# Side-chain edits in a minibinder against a Micrococcales antitoxin domain protein

The target was an antitoxin Xre/MbcA/ParS-like toxin-binding domain-containing protein from Micrococcales, possibly a single domain of the full protein. Its binding site combined a hydrophobic helical surface with an adjoining loop and several acidic side chains.

Target sequence: MRTDVVAAHADATRLDIHELVRILNENVGSTVVQAMTGTKDRGQPAKWARPDGPEPRHNTVNQLRLGYRVWHLLEQAEGPDVALAWLVGANPRLGERTPVSAVRDLDSADVIGAVLAFIDGSPAA

Starting binder, 86 residues: MLTREEKLKILEKNFAKQAKKFQGEGLIKLLKSFFDDKEYEKLKKNMKKNGFDLDKVGEPPKGEEEKNEYYQKFARLLLSFALNRR

Predicted starting complex, target first:
Amino acid sequence: MRTDVVAAHADATRLDIHELVRILNENVGSTVVQAMTGTKDRGQPAKWARPDGPEPRHNTVNQLRLGYRVWHLLEQAEGPDVALAWLVGANPRLGERTPVSAVRDLDSADVIGAVLAFIDGSPAA
Amino acid sequence: MLTREEKLKILEKNFAKQAKKFQGEGLIKLLKSFFDDKEYEKLKKNMKKNGFDLDKVGEPPKGEEEKNEYYQKFARLLLSFALNRR
């Protein structure tokens, strides 16, 4: 039974958004988090990360949670440096967009498909 | 099934393609999002020892194949540094 995978995805969807952004900032850097959301404010990811910080808008929450799911899957399977390197490269499975860009566009099926293909060792990841 | 070494080659290729798009100051900004000031200076020294001067990243070769090799070398050195600094 794959309860650990189901539980990890459930945790990602229920994690406090401020804590989620804090974890993302620490693991992929605020510049990558900024890119995942499209915000033009370099300081916005740090503001979101504070427990008493502003609430991100609905669409931004969706981008952050998708980015967290993708990062977490990769980090668990391949380790933190591989996860970061994968997130920022031009990916042929995503039409040469970066996975960060696909997260920003909320192309969930495409980016989840790409990360799973990479973890499984498929050539086009 | 791809080995870890083959996965790392894919990452190198993919990042080289992305680095080529950023060029110059955008690429330095990206590196500084991965590395704090101390680690960035270590990276810069390491790359210079290996023939890649980050201060000149805005001046890549003009030929297309030479430019691709330039960014592939950049990506290889970066990934090697990141994975081996433990």

In the starting design, the binder's first helix ran across target Val82, Ala85, Trp86 and Phe118 toward the loop at Gly89 and Ala90. Its second helix met target Thr31, Val32 and Leu84, and its C-terminal end lay against target Asp81. All structures and effects described here came from computational prediction, and none was confirmed by experiment. Each step edited the binder that was then the running best and was compared with it.

## 1. Gln18Leu

Gln18Leu decreased predicted affinity and was not kept. Binder Gln18, in the first helix, had rested against target Gly89 and Thr98, whereas leucine reached only Thr98. Farther away, binder Leu2 lost contact with target Pro123. A polar amide may suit the exposed backbone of this loop better than a branched hydrocarbon does.

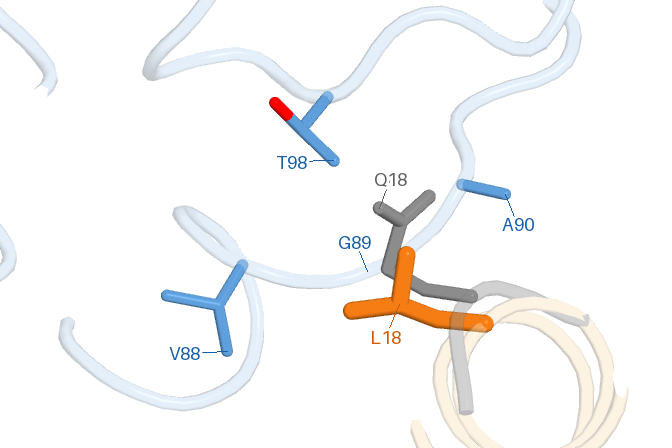
Gln18Leu beside target Val88, Gly89, Ala90 and Thr98, with the old side chain in gray, the new one in orange and target residues in blue. Throughout, dashed lines are the polar contacts of just the one model drawn; only those that persist from model to model count as bonds in the text.

## 2. Arg4Lys + Asn14Thr

With Arg4Lys + Asn14Thr, the design was predicted to bind far more weakly. Binder Arg4 had formed a salt bridge with target Glu78 and a hydrogen bond to its backbone. Binder Asn14 had sat against target Gly89 and Ala90, with a main-chain hydrogen bond to Ala90. The variant could not be placed reliably on the target. Lysine has fewer hydrogen-bond donors than arginine, and β-branched threonine tends to fit helices poorly, so either edit could have contributed.

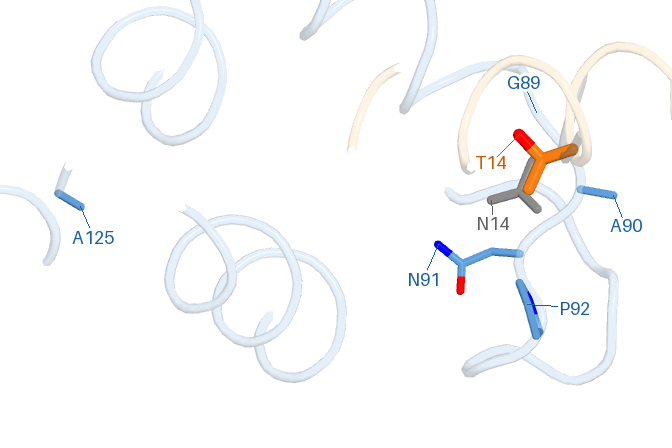
Asn14Thr near target Gly89, Ala90, Asn91 and Pro92.

## 3. Leu2Tyr + Lys17Gly

Predicted affinity decreased sharply with Leu2Tyr + Lys17Gly, leaving the starting design as the running best. Binder Leu2, in the N-terminal loop, had lain along target Gly121, Ser122 and Pro123, while binder Lys17 had touched target Ala90 and paired with Glu96. No dependable binding geometry emerged for the variant. Glycine may have loosened the first helix, or tyrosine may have fitted poorly, but the two effects were not separated.

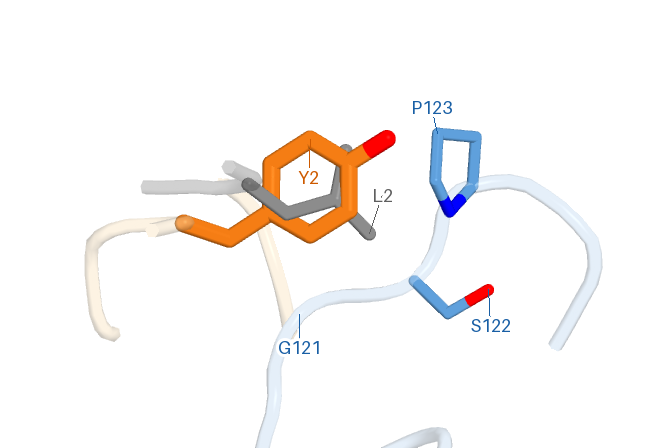
Leu2Tyr alongside target Gly121, Ser122 and Pro123.

## 4. Leu30Tyr + Phe34Ile

Leu30Tyr + Phe34Ile was predicted to improve binding greatly, and the variant became the running best. Both positions lay in the binder's second helix. Leu30 had made no consistent contact, but tyrosine hydrogen-bonded to the backbone of target Val88. Phe34 had touched target Val32 and Leu84, whereas isoleucine sat against Leu84 and Val88.

Contacts shifted elsewhere too. Binder Phe15 gained target Ala85 and Gly89, and binder Gln18 bonded to the backbone of target Ala90. In exchange, binder Leu2 lost its hydrogen bond with target Gly121, Arg4 its salt bridge with target Glu78, and Lys17 its contact with target Ala90. A hydroxyl reaching exposed backbone and a smaller hydrophobic neighbor may together have seated the binder better around Val88, although neither edit was tested alone.

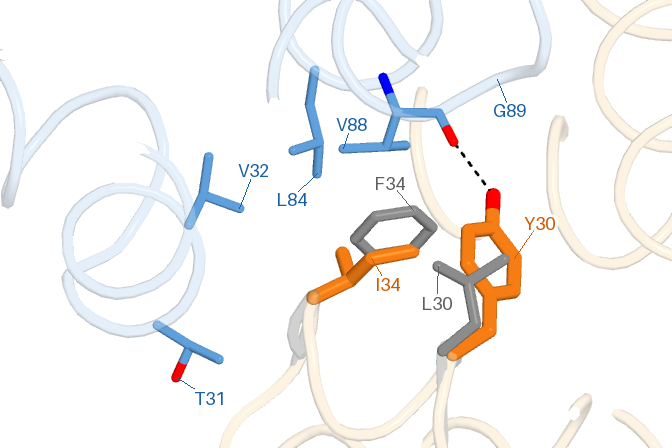
Leu30Tyr + Phe34Ile near target Thr31, Val32, Leu84, Val88 and Gly89, with the old binder overlaid on the new pose.

## 5. Leu2Ala

Leu2Ala left predicted affinity essentially unchanged, and leucine stayed. Alanine touched target Gly121 just as leucine had, suggesting that this peripheral contact needed little more than a methyl group.

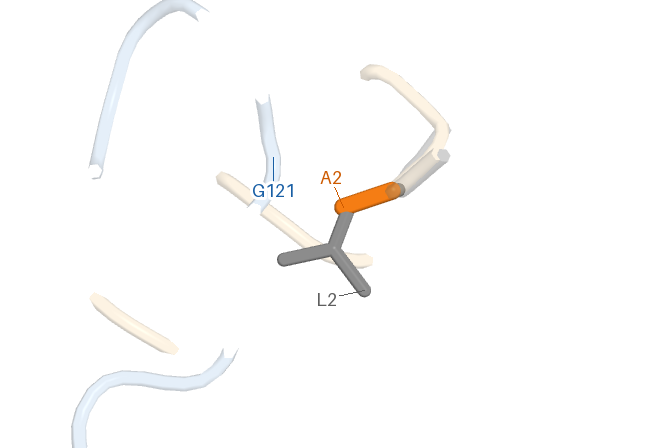
Leu2Ala next to target Gly121.

## 6. Lys17Ala + Arg86Phe

The design carrying Lys17Ala + Arg86Phe was predicted to bind more tightly, and both edits were carried forward. Alanine gave up the salt bridge from binder Lys17 to target Glu96 and only grazed Ala90 and Glu96. At the binder's C-terminus, Arg86 had hydrogen-bonded to target Asn27 in the running best, and phenylalanine instead lay against Asn27, Pro80 and Asp81. Binder Gln18 also lost its bond to the backbone of target Ala90. The gain thus came despite lost polar contacts, and this step alone could not assign it to either edit.

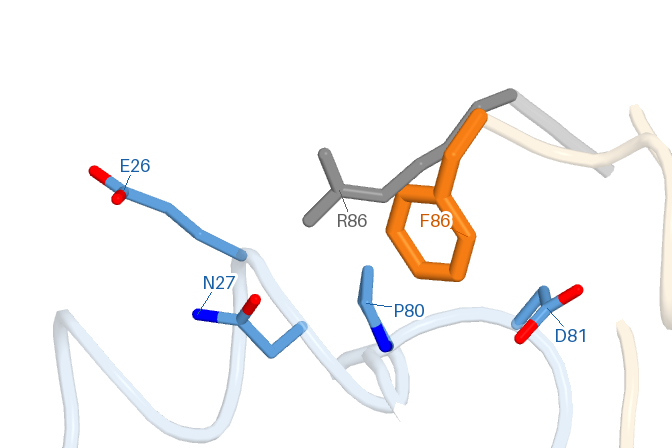
Arg86Phe beside target Glu26, Asn27, Pro80 and Asp81.

## 7. Asp36Asn

Asp36Asn made no appreciable difference to predicted binding and was not adopted. Binder Asp36, in the loop after the second helix, had used its backbone to hydrogen-bond to target Thr31. Asparagine made only a glancing contact there, so neither that bond nor the negative charge appeared essential.

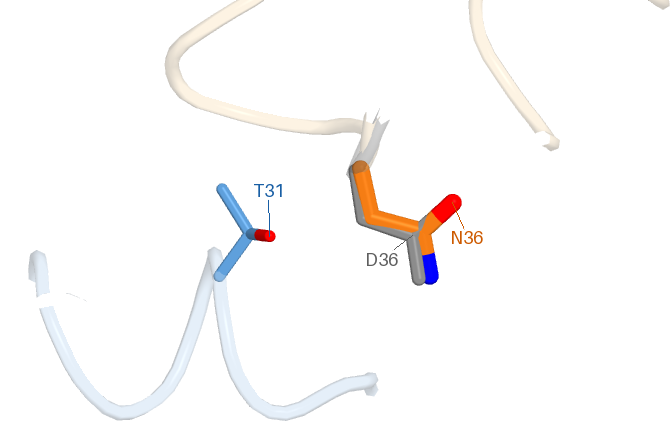
Asp36Asn next to target Thr31.

## 8. Leu2Ser

Leu2Ser was predicted to impair binding and was set aside. Leucine had rested on target Gly121, but serine merely brushed Asp120 and Gly121. Binder Arg4 lost its bond to the backbone of target Glu78, Ile34 left target Leu84, and Phe86 left target Pro80, although Gln18 regained its bond to target Ala90. Since alanine had been tolerated, the polarity of serine seemed a likelier cause than its small size.

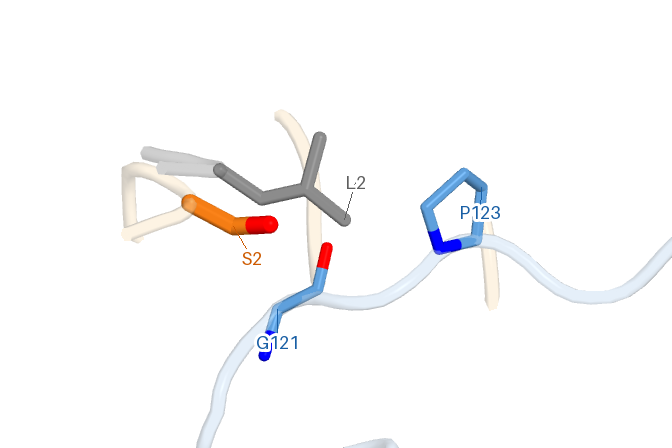
Leu2Ser near target Gly121 and Pro123.

## 9. Arg85Tyr + Phe86Glu

Predicted affinity held about level with Arg85Tyr + Phe86Glu, and the running best stood. Tyrosine at binder position 85 leaned on target Leu84 as arginine had. Glutamate at position 86 kept none of the ring's contacts with target Asn27, Pro80 and Asp81. Either those contacts mattered little or the two edits offset each other.

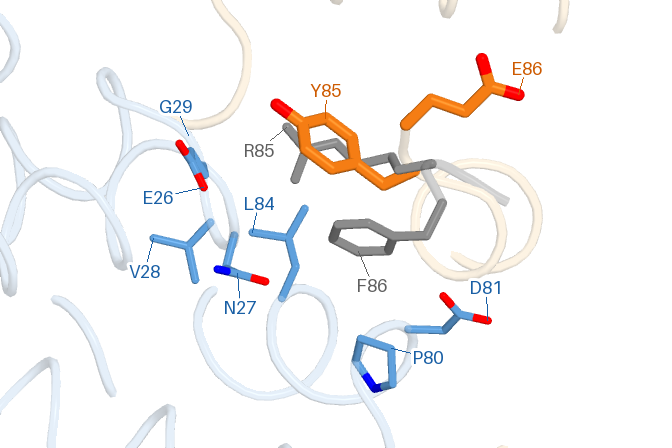
Arg85Tyr + Phe86Glu among target residues including Asn27, Pro80, Asp81 and Leu84.

## 10. Leu2His + Gln18Lys

Leu2His + Gln18Lys caused a large decrease in predicted affinity, and neither edit was kept. Histidine retained the contact with target Gly121 and added a hydrogen bond to its backbone. Lysine touched target Ala90 and Thr98, where glutamine had touched Gly89 and Ala90. Binder Asn14 gained a bond to the backbone of target Ala90, but Lys21 lost its bond to target Glu96 and Ile34 lost target Leu84. A new positive charge may have displaced nearby binder Lys21, though a polar residue at position 2 could also have been costly.

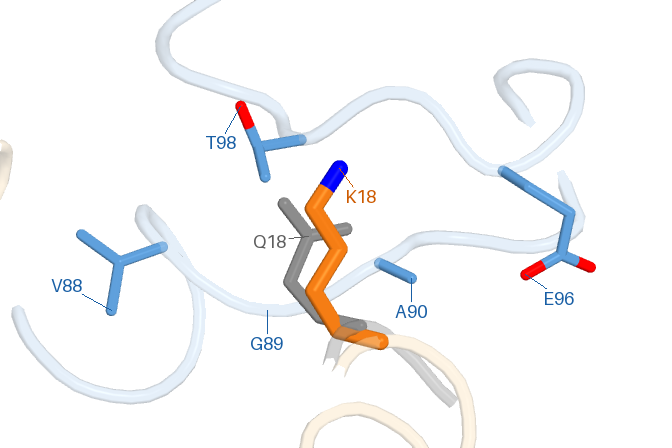
Gln18Lys beside target Gly89, Ala90, Glu96 and Thr98.

## 11. Ser33Thr

With Ser33Thr, the design was predicted to bind about as tightly as before, so serine remained. Both side chains at this second-helix position only skimmed target Thr31, Val32 and Ala35. Binder Ile34 lost its contact with target Leu84 without evident cost, which argued against that loss alone explaining steps 8 and 10.

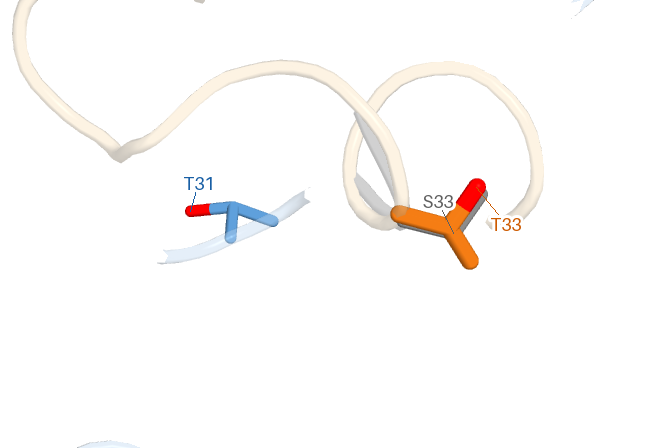
Ser33Thr next to target Thr31.

## 12. Ser33Arg + Leu79Val

Ser33Arg + Leu79Val was predicted to impair binding severely and was dropped. Arginine brought a positive charge close to target Arg104. In the binder's fourth helix, valine lost the faint contact that Leu79 had made with target Ala85. The backbone hydrogen bond to target Thr31 also passed from binder Asp36 to Ile34. Charge repulsion was a plausible cause, but the shorter, β-branched valine might also have disturbed the binder's own fold.

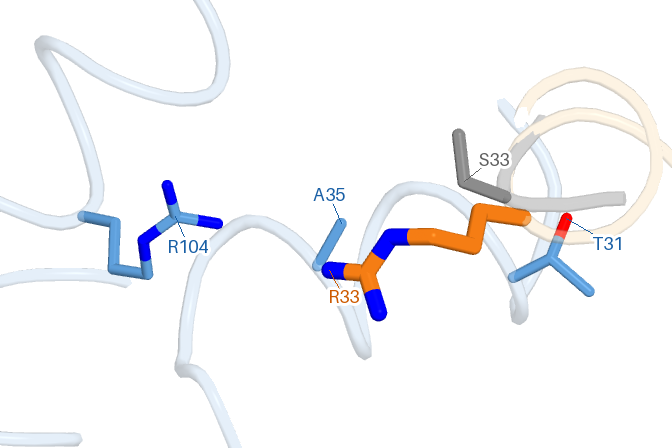
Ser33Arg near target Thr31, Ala35 and Arg104.

## 13. Phe86Leu

Phe86Leu had little effect on predicted affinity, and phenylalanine was retained. Leucine made no lasting contact where the ring had met target Asn27, Pro80 and Asp81. Together with step 9, this suggested that aromatic packing at the binder's C-terminus was dispensable.

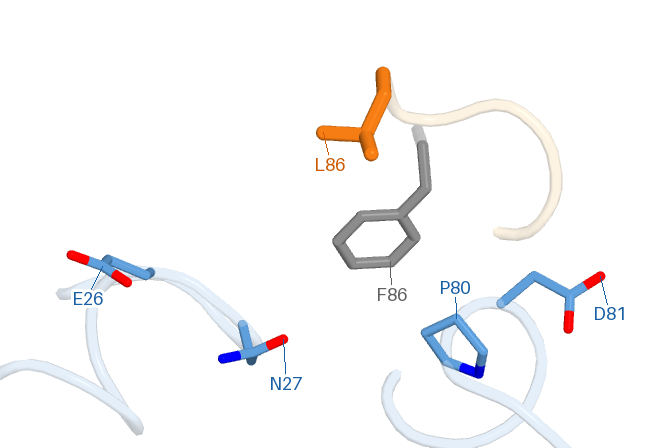
Phe86Leu beside target Glu26, Asn27, Pro80 and Asp81.

## 14. Phe15Ile

Phe15Ile increased predicted affinity and entered the running best. In the first helix, binder Phe15 had covered target Ala85, Val88 and Gly89, whereas isoleucine touched only Ala85. However, binder Gln18 now reached target Thr98, and binder Phe35 met target Leu84. The smaller hydrophobic side chain may have let the surrounding residues settle closer to the target, outweighing its own reduced footprint.

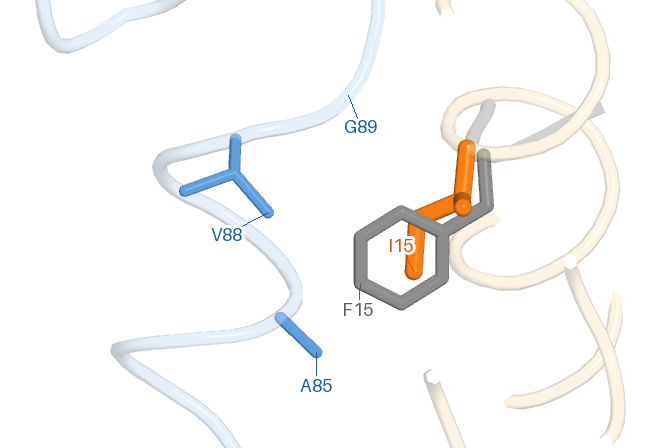
Phe15Ile near target Ala85, Val88 and Gly89.

## 15. Ala17Lys

Predicted binding was much the same with Ala17Lys, so alanine stayed. Where alanine had hardly reached the target, lysine restored the contact with Ala90 and the salt bridge with Glu96. Exposed ion pairs often yield little net energy because both charges are already well solvated. The neutral result also hinted that the gain in step 6 owed more to replacing binder Arg86, although the background now differed.

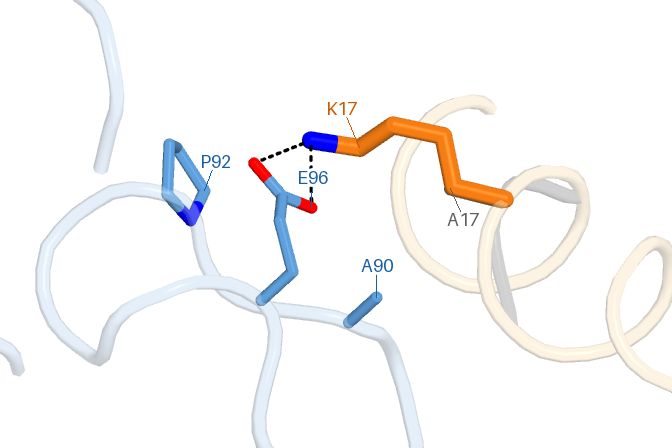
Ala17Lys beside target Ala90, Pro92 and Glu96.

## 16. Leu11Phe

The Leu11Phe variant was predicted to bind far more weakly and was rejected. Binder Leu11, in the middle of the first helix, had nestled against target Ala85, Trp86 and Phe118. With phenylalanine, the binder's placement became too uncertain to assign contacts. The rigid, larger ring was probably a poor fit for a hydrophobic patch that leucine already filled.

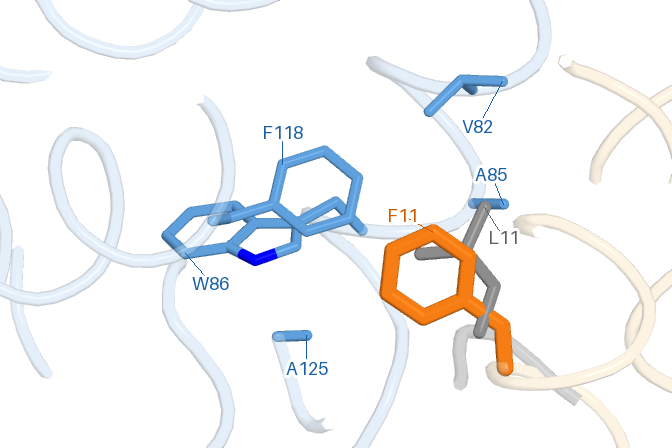
Leu11Phe among target Val82, Ala85, Trp86 and Phe118.

## 17. Gln18Met + Tyr30Glu

Gln18Met + Tyr30Glu decreased predicted affinity and was not carried forward. Methionine kept the contacts with target Gly89 and Ala90 but lost Thr98. Glutamate lacked tyrosine's hydrogen bond to the backbone of target Val88 and only grazed Thr98. Binder Ile15 moved from target Ala85 to Val88, and binder Ala82 picked up Ala85, while Ile34 lost target Leu84 and Asp36 lost its bond to target Thr31. A carboxylate cannot donate a hydrogen bond to a backbone carbonyl, which may explain part of the decrease, but every earlier variant lacking Gln18 had also fared worse.

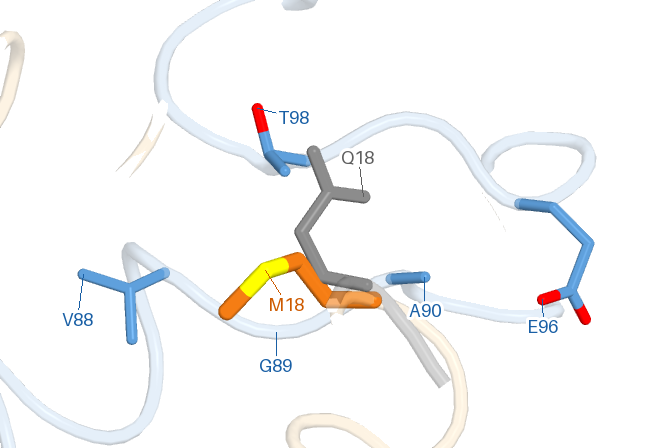
Gln18Met beside target Val88, Gly89, Ala90 and Thr98.

## The overall best design and what the target favors

The best design was that of step 14, which carried Phe15Ile + Lys17Ala + Leu30Tyr + Phe34Ile + Arg86Phe and was predicted to bind far more tightly than the start.

Final binder: MLTREEKLKILEKNIAAQAKKFQGEGLIKYLKSIFDDKEYEKLKKNMKKNGFDLDKVGEPPKGEEEKNEYYQKFARLLLSFALNRF

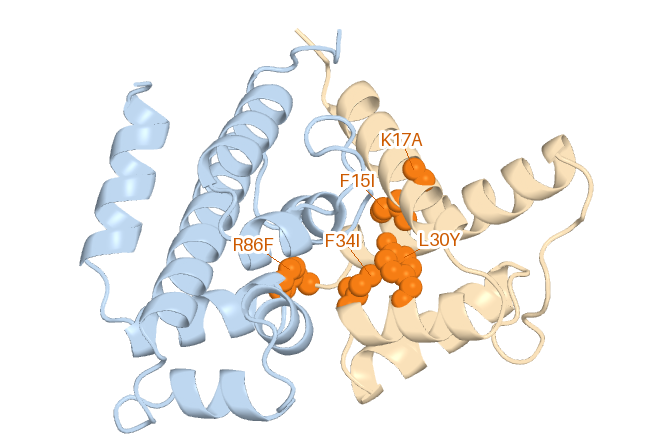
The final complex, with the target in pale blue, the binder in pale orange and the side chains that differ from the start as orange spheres.

The predictions favored medium-sized aliphatic side chains at the center of the interface: binder Leu11 on target Ala85, Trp86 and Phe118, Ile15 on target Ala85, and Ile34 on target Leu84 and Val88. Around these they favored neutral polar groups, with binder Asn14 and Gln18 along target Gly89 and Ala90, and binder Tyr30 bonding to the backbone of target Val88. The evidence for positions 14, 30 and 34 came only from paired edits.

Basic binder residues met the acidic rim, Arg4 pairing with target Asp81 and Lys7 with target Glu78, though neither was tested alone. Binder position 2 did best with a nonpolar side chain, while positions 17, 33, 36, 85 and 86 tolerated some variation.

The predictions disfavored phenylalanine at binder positions 11 and 15, serine at position 2 and replacement of Gln18. Less certainly, they also argued against glycine within the first helix and a positive charge facing target Arg104.